Biochemist: A tryptophan sits on a strand of our target, the bacterial small ribosomal subunit protein bS6, at a site shared with leucines, tyrosines and charged residues. The binder is a nanobody, numbered sequentially along its chain.

The target sequence: MERKYEGCFLLRGDLSDDEVEKEADFIERSILNEGGNIVKKELWGRKTLAYPIKKMEEAVYYLFYFTAPPDAIARIEDHFRRKENILRYLILQRKKLPEGEEVNAGTKSQ

The starting nanobody: QVQLQESGGGLVQPGGSLRLSCAASGTSIDLLIMGWYRQAPGKERELVASISISGSTDYAESVEGRFTISRDNVKNTLYLQMNSLKPEDTAMYYCRDILFGSWGQGTQVTVSS

This is the structural model for those sequences.
């Protein structure tokens, strides 16, 4: 039984664009290897943090929308345990995932 | 530090409505993943509604169609519009910054006939 998830990943703000994409590939592979499927990936870019994490005042926000069996979430998260470039992550179950591209285009307010 | 302050709770009859507010300070609310939680006496705290950084919303099945989460980035405030209230909605309601883990102090909602 698969569930829908949104993963918010905060990557180190000092990464190059190539390094950001390497970390995104790692996140994607972590999800796929544990039986998940990617629905959408969104790079939101560098944002100022509410407070510094590991002395970083900025982070690169990367959002992943995916499906996975519920028991795979802990195993997926274990992939991130020692990843130095992932400052923080939060995986939330959702009833509905974004239906289109450009979710963060700035004109889609409620 | 993100600080959160709820308001808008109270006593209401079944079928009534309330709007809860959560004023945020310390950062812009649109850089947070926000949620409303509730805790009835003797129960665990449960997520009722959430709004992601993208503005995408999600709801517990027990409140879907009756509750609406929203935010006002100008006032830096999170809202929960609660309609068609039932006695089982009676609980302490908490605002939470889910990404960084901050909680508000809570506001009591009591639905009784």
């Amino acid at each position: 039984m698969e569930r829908k998830y949104e993963g918010c990943f905060l990557l180190r703000g000092d990464l190059s664009d190539d390094e950001v994409e390497k970390e995104a590939d790692f996140i994607e592979r972590s999800i796929l290897n544990e039986g998940g499927n990617i629905v959408k990936k969104e790079l939101w870019g560098r944002k100022t943090l509410a407070y510094p994490i590991k002395k970083m005042e900025e982070a690169v926000y990367y959002l992943f929308y995916f499906t996975a069996p519920p028991d795979a979430i802990a195993r997926i998260e274990d992939h991130f345990r020692r990843k130095e470039n992932i400052l923080r992550y939060l995986i939330l179950q959702r009833k509905k995932l974004p239906e289109g591209e450009e979710v963060n285009a700035g004109t889609k307010s409620q | 530090q993100v600080q959160l302050q709820e308001s808008g709770g109270g006593l209401v009859q079944p079928g009534g409505s309330l709007r809860l507010s959560c004023a945020a300070s310390g950062t812009s609310i649109d850089l947070l993943i926000m949620g409303w939680y509730r805790q009835a006496p003797g129960k665990e705290r449960e997520l009722v509604a959430s709004i992601s950084i993208s503005g995408s919303t999600d709801y517990a099945e027990s409140v879907e169609g009756r509750f609406t989460i929203s935010r006002d980035n100008v006032k830096n405030t999170l809202y929960l519009q609660m309609n068609s209230l039932k006695p089982e909605d009676t609980a302490m309601y908490y605002c939470r910054d889910i990404l960084f883990g901050s909680w508000g102090q809570g506001t009591q909602v009591t639905v009784s006939s």

Structural biologist: Nothing here has been made or tested, so every structure and outcome is a prediction. Each variant is built on the best design so far, the incumbent, and compared with it.

Biochemist: What happens to binding in the S50Y variant?

Structural biologist: It likely goes up. The binder's Ser50, in CDR2, only hydrogen-bonds to target Arg94. Tyr50 instead lies against target Leu92 and Arg94 and hydrogen-bonds to Glu6, while the binder's Ser56 and Thr57 backbone gain hydrogen bonds to Arg94. A ring with a polar tip seems to suit this partly greasy, partly charged patch. S50Y joins the incumbent.

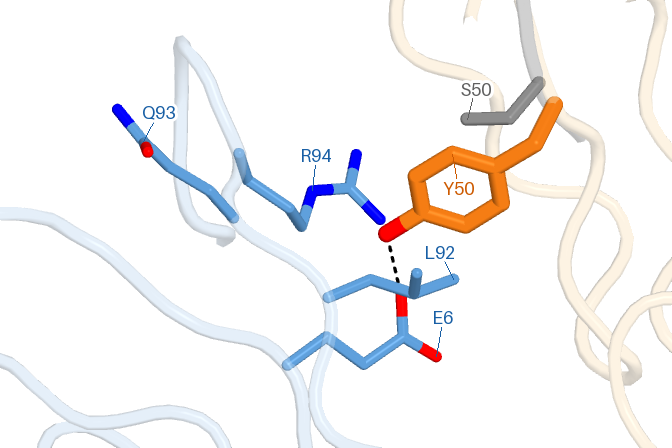
S50Y with target Glu6, Leu92, Gln93 and Arg94, showing the old side chain in gray, the new in orange and target residues in blue. These views use one predicted model apiece and draw its polar contacts as dashes; a bond that most other predictions lack is treated as absent in the text.

Biochemist: Would F100S be considered an affinity-maturing change?

Structural biologist: No, it is predicted to erode affinity severely. The binder's Phe100, in CDR3, nestles among target Leu10, Leu49, Tyr51 and Ile53. With serine, the nanobody has no reliable modelled placement, which suggests that the ring anchors it in this hydrophobic cluster.

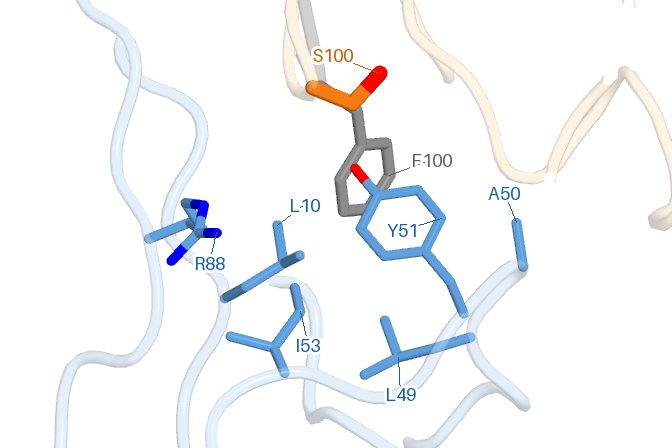
F100S with target Leu10, Leu49, Tyr51 and Ile53.

Biochemist: Is binding preserved, improved, or reduced following D58Y?

Structural biologist: Greatly reduced, in the prediction. The binder's Asp58, in CDR2, rests against target Arg94 and Lys95, forming a salt bridge with the arginine and a hydrogen bond to the lysine's backbone. Tyr58 merely grazes target Gln93, and the binder's Tyr50 switches its hydrogen bond from target Glu6 to the Gln93 backbone. This basic stretch apparently needs an acidic partner.

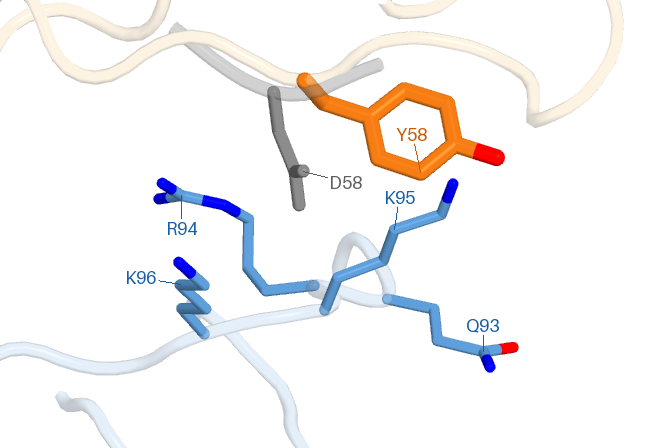
D58Y with target Gln93, Arg94 and Lys95.

Biochemist: Does the I98M substitution tend to improve or spoil binding?

Structural biologist: It tends to improve predicted binding. In CDR3, Ile98 touches target Leu90, whereas Met98 reaches Leu92; the binder's Asp58 also stops leaning on target Lys95. A longer, flexible side chain may fit better here, though trading one leucine for another hardly explains the gain. I98M is carried forward.

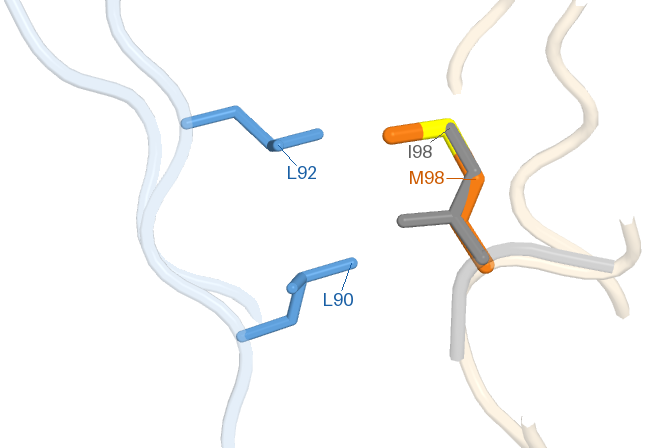
I98M with target Leu90 and Leu92.

Biochemist: If S52T and S54L were the only differences from the incumbent, would binding remain the same?

Structural biologist: No, it is expected to increase. In CDR2, Ser52 hydrogen-bonds to target Glu6, while Thr52 packs against it. Ser54 touches target Trp44, and Leu54 spans both Trp44 and Leu63. Elsewhere the binder's Gln1, Tyr50 and Asp58 gain packing, while Ser56 and Thr57 lose their hydrogen bonds to target Arg94 and Met98 leaves target Leu92. Extra nonpolar contact may be responsible, but neither substitution can be credited alone. Both are kept.

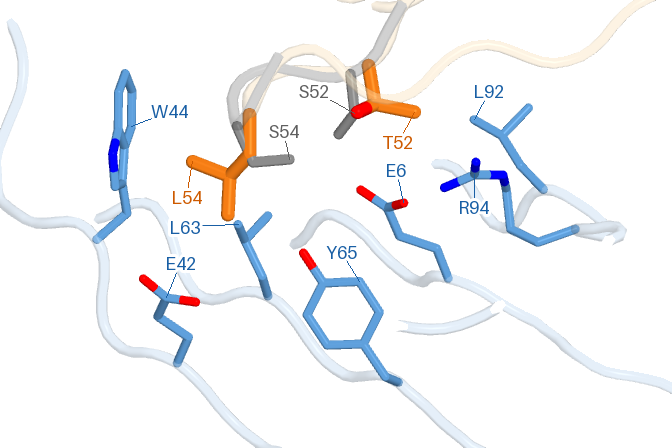
S52T and S54L with target Glu6, Trp44 and Leu63.

Biochemist: Would you expect F100Y to help this binder engage the target?

Structural biologist: No, it should hinder engagement. In the incumbent, Phe100 contacts target Leu10, Ile53 and Arg88. Tyr100 keeps Ile53, exchanges the others for target Leu49, Ala50 and Tyr51, and hydrogen-bonds to Tyr61 and the Ala50 backbone. The hydroxyl may draw the ring away from Leu10, at a cost the new bonds do not repay.

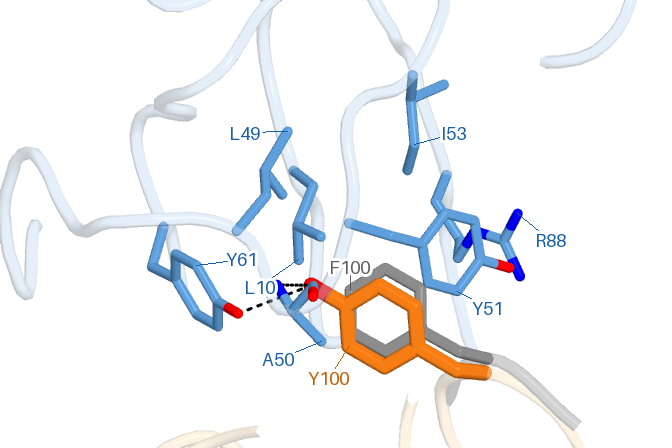
F100Y with target Leu10, Ala50, Ile53 and Tyr61.

Biochemist: What happens to binding with L54T?

Structural biologist: It likely stays put. The binder's Leu54 touches target Trp44 and Leu63, while the shorter Thr54 keeps only Trp44. Reaching Leu63 therefore seems dispensable. With no clear gain, the incumbent retains leucine.

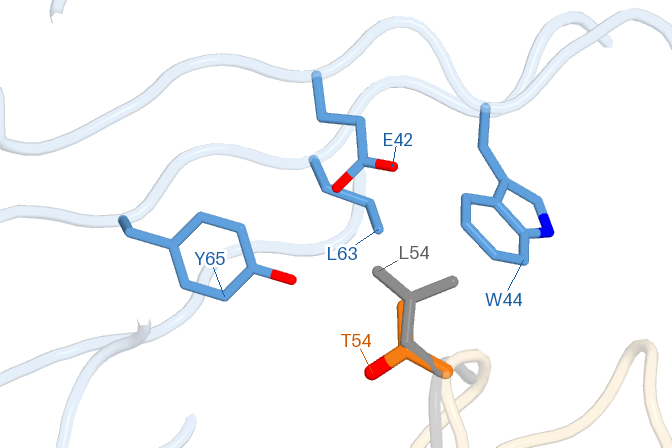
L54T with target Trp44 and Leu63.

Biochemist: Would D30S together with L54S mature affinity?

Structural biologist: No, the pair is predicted to erode it. The binder's Asp30, in CDR1, only brushes target Trp44, and Ser30 makes no lasting contact. Ser54 holds on to Trp44 but gives up target Leu63, and the binder's Phe100 leaves target Arg88. Since threonine loses Leu63 harmlessly, the cost may come from serine's smaller surface or from removing Asp30.

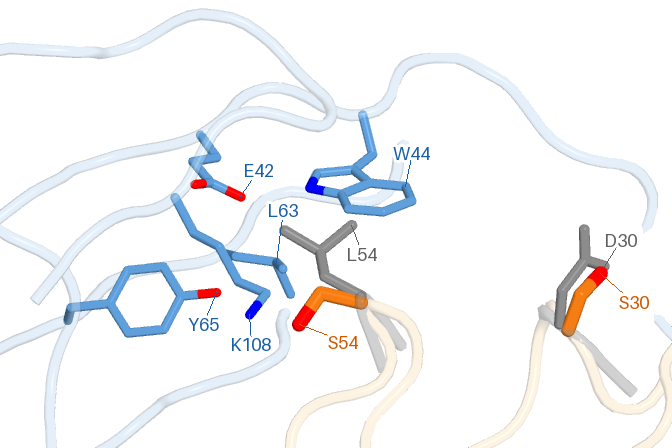
D30S and L54S with target Trp44 and Leu63.

Biochemist: Is binding preserved, improved, or reduced after I53L?

Structural biologist: Preserved, according to the model. The binder's Ile53, in CDR2, sits against target Trp44 and Tyr61; leucine does likewise and adds Cys8. These aromatics seem content with either aliphatic shape, so the incumbent is unchanged.

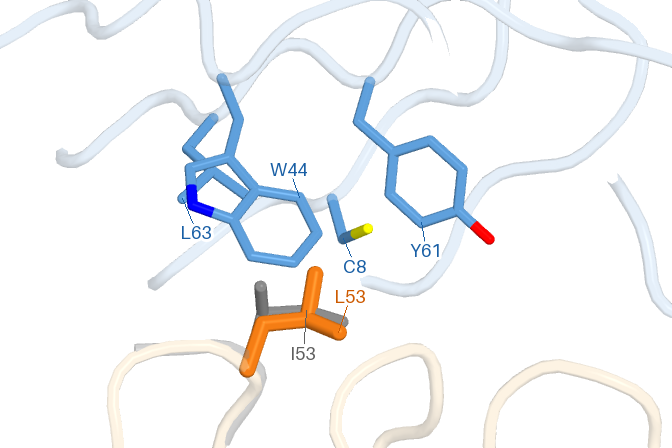
I53L with target Cys8, Trp44 and Tyr61.

Biochemist: Could you tell me whether L99F tends to improve or spoil binding?

Structural biologist: It tends to spoil it in the prediction. The binder's Leu99, in CDR3, lies against target Cys8, Leu10 and Tyr61. Phe99 loses Tyr61 and extends toward target Arg88, Tyr89 and Leu90, while the binder's Ile33 loses target Cys8. The ring touches more residues but perhaps crowds a space that leucine fits.

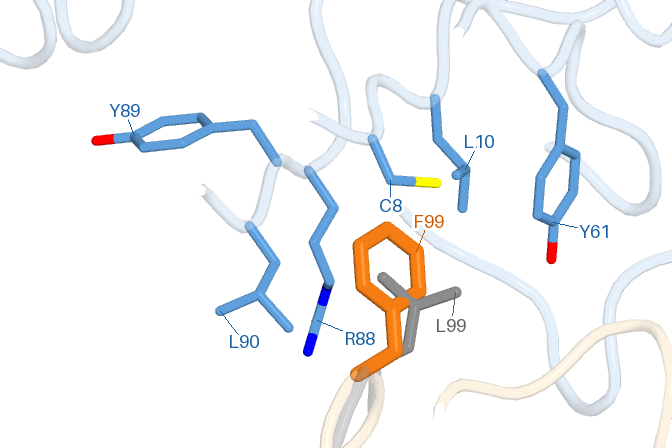
L99F with target Cys8, Leu10, Tyr61 and Leu90.

Biochemist: If Y59R were the only difference, would binding remain the same?

Structural biologist: Yes, it should remain about the same. Whether tyrosine or arginine, this CDR2 residue hydrogen-bonds to target Lys95 through its own backbone, which probably explains why the side chain matters little. Tyr59 stays.

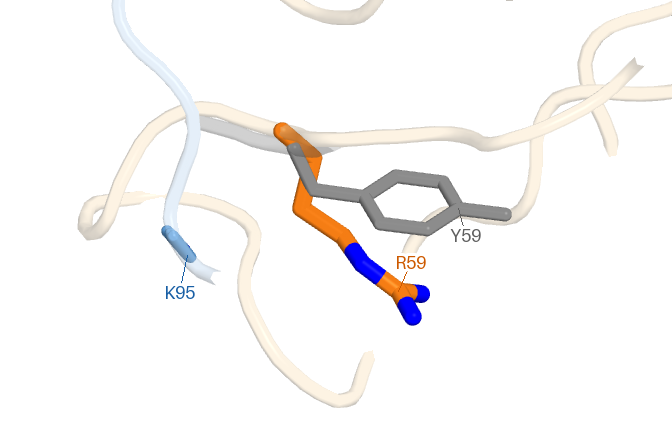
Y59R with target Lys95.

Biochemist: Would you expect D30S with L31F to help engagement?

Structural biologist: No, they should hinder it. In CDR1, Ser30 skims target Trp44 as Asp30 does. Phe31, like Leu31, rests on target Trp44 and Lys47, with its backbone hydrogen-bonded to Tyr61. Only a contact between the binder's Gln1 and target Tyr51 disappears, so the contacts offer little explanation.

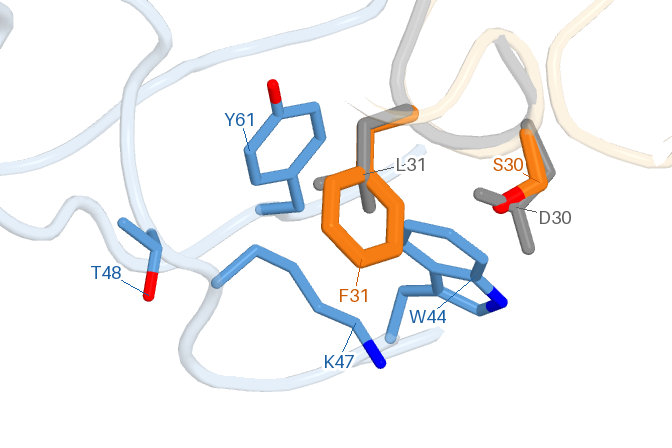
D30S and L31F with target Trp44, Lys47 and Tyr61.

Biochemist: What happens to binding in the variant carrying D30I and L54Y?

Structural biologist: It likely falls sharply. The binder's Ile30 lacks even the aspartate's faint touch on target Trp44. Tyr54 keeps the leucine's partners, target Trp44 and Leu63, and adds packing and a hydrogen bond with Glu42. The ring may be too bulky, or Asp30 may matter indirectly: every variant replacing it has fared worse, though always with a second substitution.

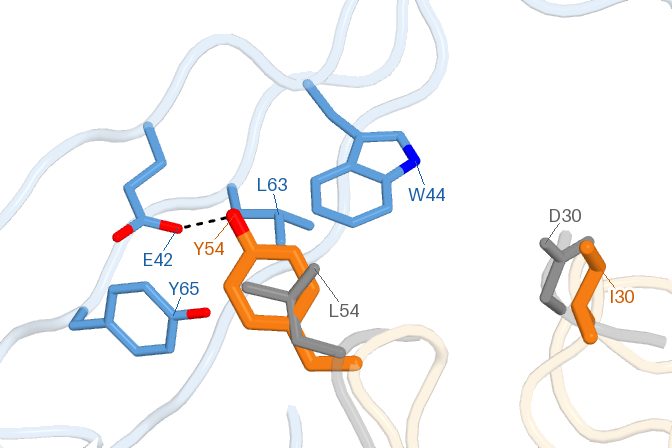
D30I and L54Y with target Glu42, Trp44 and Leu63.

Biochemist: Would I33Y plus T57Y count as affinity maturation?

Structural biologist: No, predicted affinity stays flat. The binder's Ile33, in CDR1, covers target Cys8, Leu90 and Leu92. Tyr33 keeps these and also packs against and hydrogen-bonds to target Glu6. CDR2 position 57 hardly meets target Arg94 with either side chain, and the binder's Ile53 picks up target Leu63. Preserved hydrophobic coverage may explain the tolerance. Neither substitution is adopted.

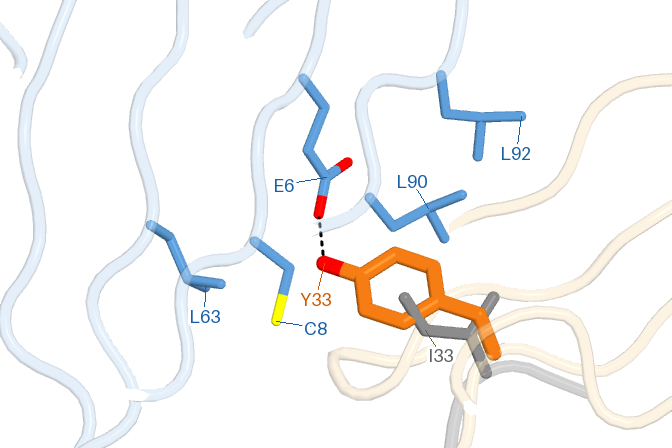
I33Y with target Glu6, Cys8, Leu90 and Leu92.

Biochemist: Is binding preserved, improved, or reduced following L99H and F100L?

Structural biologist: Drastically reduced, by prediction. The incumbent's Leu99 and Phe100 together cover target Cys8, Leu10, Ile53, Tyr61 and Arg88, but the variant has no trustworthy docking position. A more polar residue and a lost phenyl ring could each undermine this largely hydrophobic contact, and I cannot divide the blame.

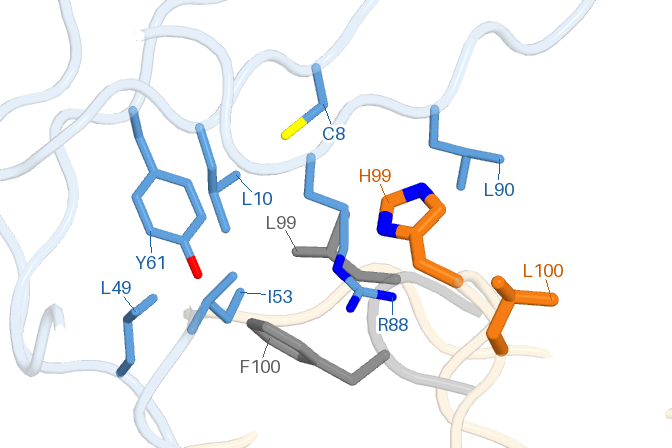
L99H and F100L, laid onto the earlier design's pose, with target Cys8, Leu10, Ile53 and Tyr61.

Biochemist: Does L31V tend to improve or spoil binding?

Structural biologist: It seems to do neither in the model. The binder's Val31 keeps the leucine's packing on target Trp44 and Lys47 and its backbone hydrogen bond to Tyr61, although Phe100 slips off target Arg88. A smaller hydrophobe apparently suffices, but the incumbent stands.

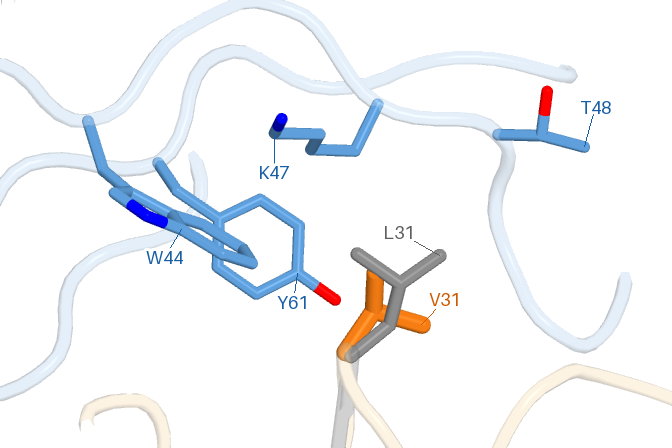
L31V with target Trp44, Lys47 and Tyr61.

Biochemist: With I33Q as the only difference, would binding remain the same?

Structural biologist: No, it is expected to decrease steeply. Of the isoleucine's partners, target Cys8, Leu90 and Leu92, the binder's Gln33 keeps only Leu90. The binder's Gln1 and Phe100 also lose contacts. An amide is probably a poor cover for this nonpolar surface, which isoleucine and tyrosine both span.

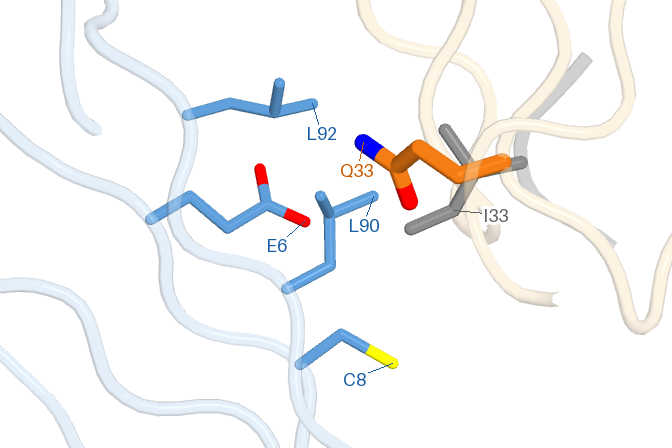
I33Q with target Cys8, Leu90 and Leu92.

Biochemist: Would you expect Y50S to help the binder engage?

Structural biologist: No, it should hinder engagement badly. The incumbent's Tyr50 lies on target Leu92 and Arg94 and hydrogen-bonds to Arg94 and the Gln93 backbone. Serine retains only the bond to Arg94. The binder's Met98 now touches target Leu92, but Ile33 loses it, and Asp58 loses its salt bridge despite gaining packing on Arg94. The ring seems to organize its neighbors as well as make its own contacts.

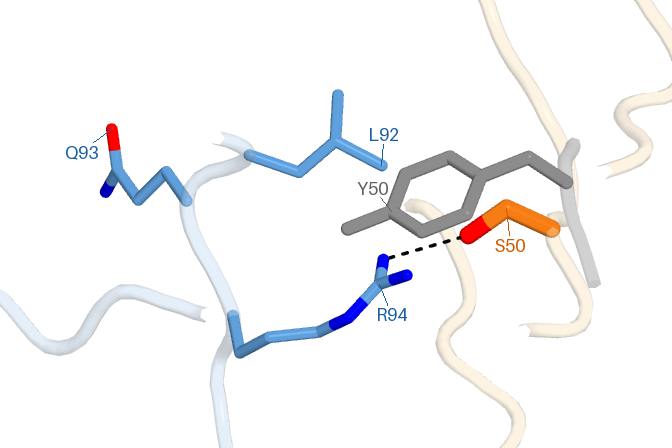
Y50S with target Leu92, Gln93 and Arg94.

Biochemist: What happens to binding with S28P and L31F?

Structural biologist: It likely goes up. Neither serine nor proline at CDR1 position 28 contacts the target consistently. Phe31 repeats the leucine's contacts with target Trp44, Lys47 and Tyr61, while the binder's Phe100 leaves target Arg88. The contacts do not explain the gain. Proline might stiffen the loop, but neither substitution appears alone, and L31F accompanied a loss when paired with D30S. Both enter the incumbent.

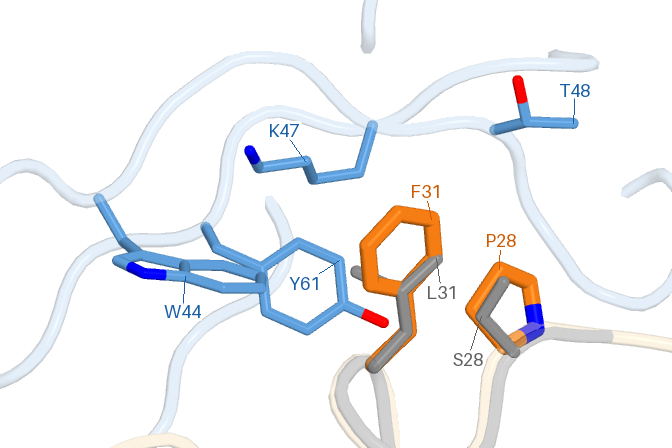
S28P and L31F with target Trp44, Lys47 and Tyr61.

Biochemist: Which design is best overall?

Structural biologist: That one, carrying S28P, L31F, S50Y, S52T, S54L and I98M. It is predicted to bind far better than the start, with a confidently modelled interface.

Its sequence: QVQLQESGGGLVQPGGSLRLSCAASGTPIDFLIMGWYRQAPGKERELVAYITILGSTDYAESVEGRFTISRDNVKNTLYLQMNSLKPEDTAMYYCRDMLFGSWGQGTQVTVSS

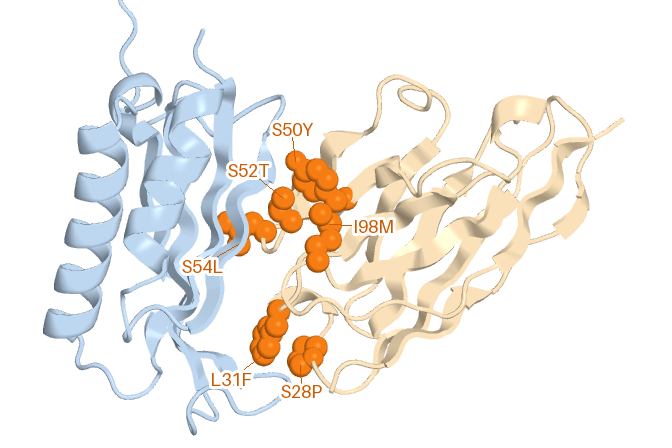
The whole final complex, with the target pale blue, the binder pale orange and side chains that differ from the start as orange spheres.

Biochemist: So what does this target want from a binder?

Structural biologist: The predictions favor hydrophobic coverage with an acidic edge. In CDR3, they favor Leu99 against target Leu10 and Tyr61, and Phe100 among target Leu10, Leu49, Tyr51 and Ile53. Binder position 33 needs a nonpolar surface across target Cys8, Leu90 and Leu92. Tyr50 links target Leu92 to Arg94, while Asp58 pairs with Arg94 and the framework's Glu64 with target Lys95.

Around target Trp44 there is more freedom, with various hydrophobes accepted at binder positions 31 and 53, and leucine or threonine at 54. Pro28, Thr52 and Met98 come from improved variants, though their roles are less clear.

The predictions argue against serine at binder position 50, glutamine at 33, tyrosine at 58, phenylalanine at 99 and replacing Phe100, even with tyrosine. More tentatively, they favor leaving Asp30 alone. Added contacts do not reliably improve predicted binding, so preserve the hydrophobic fit and charge pairing first.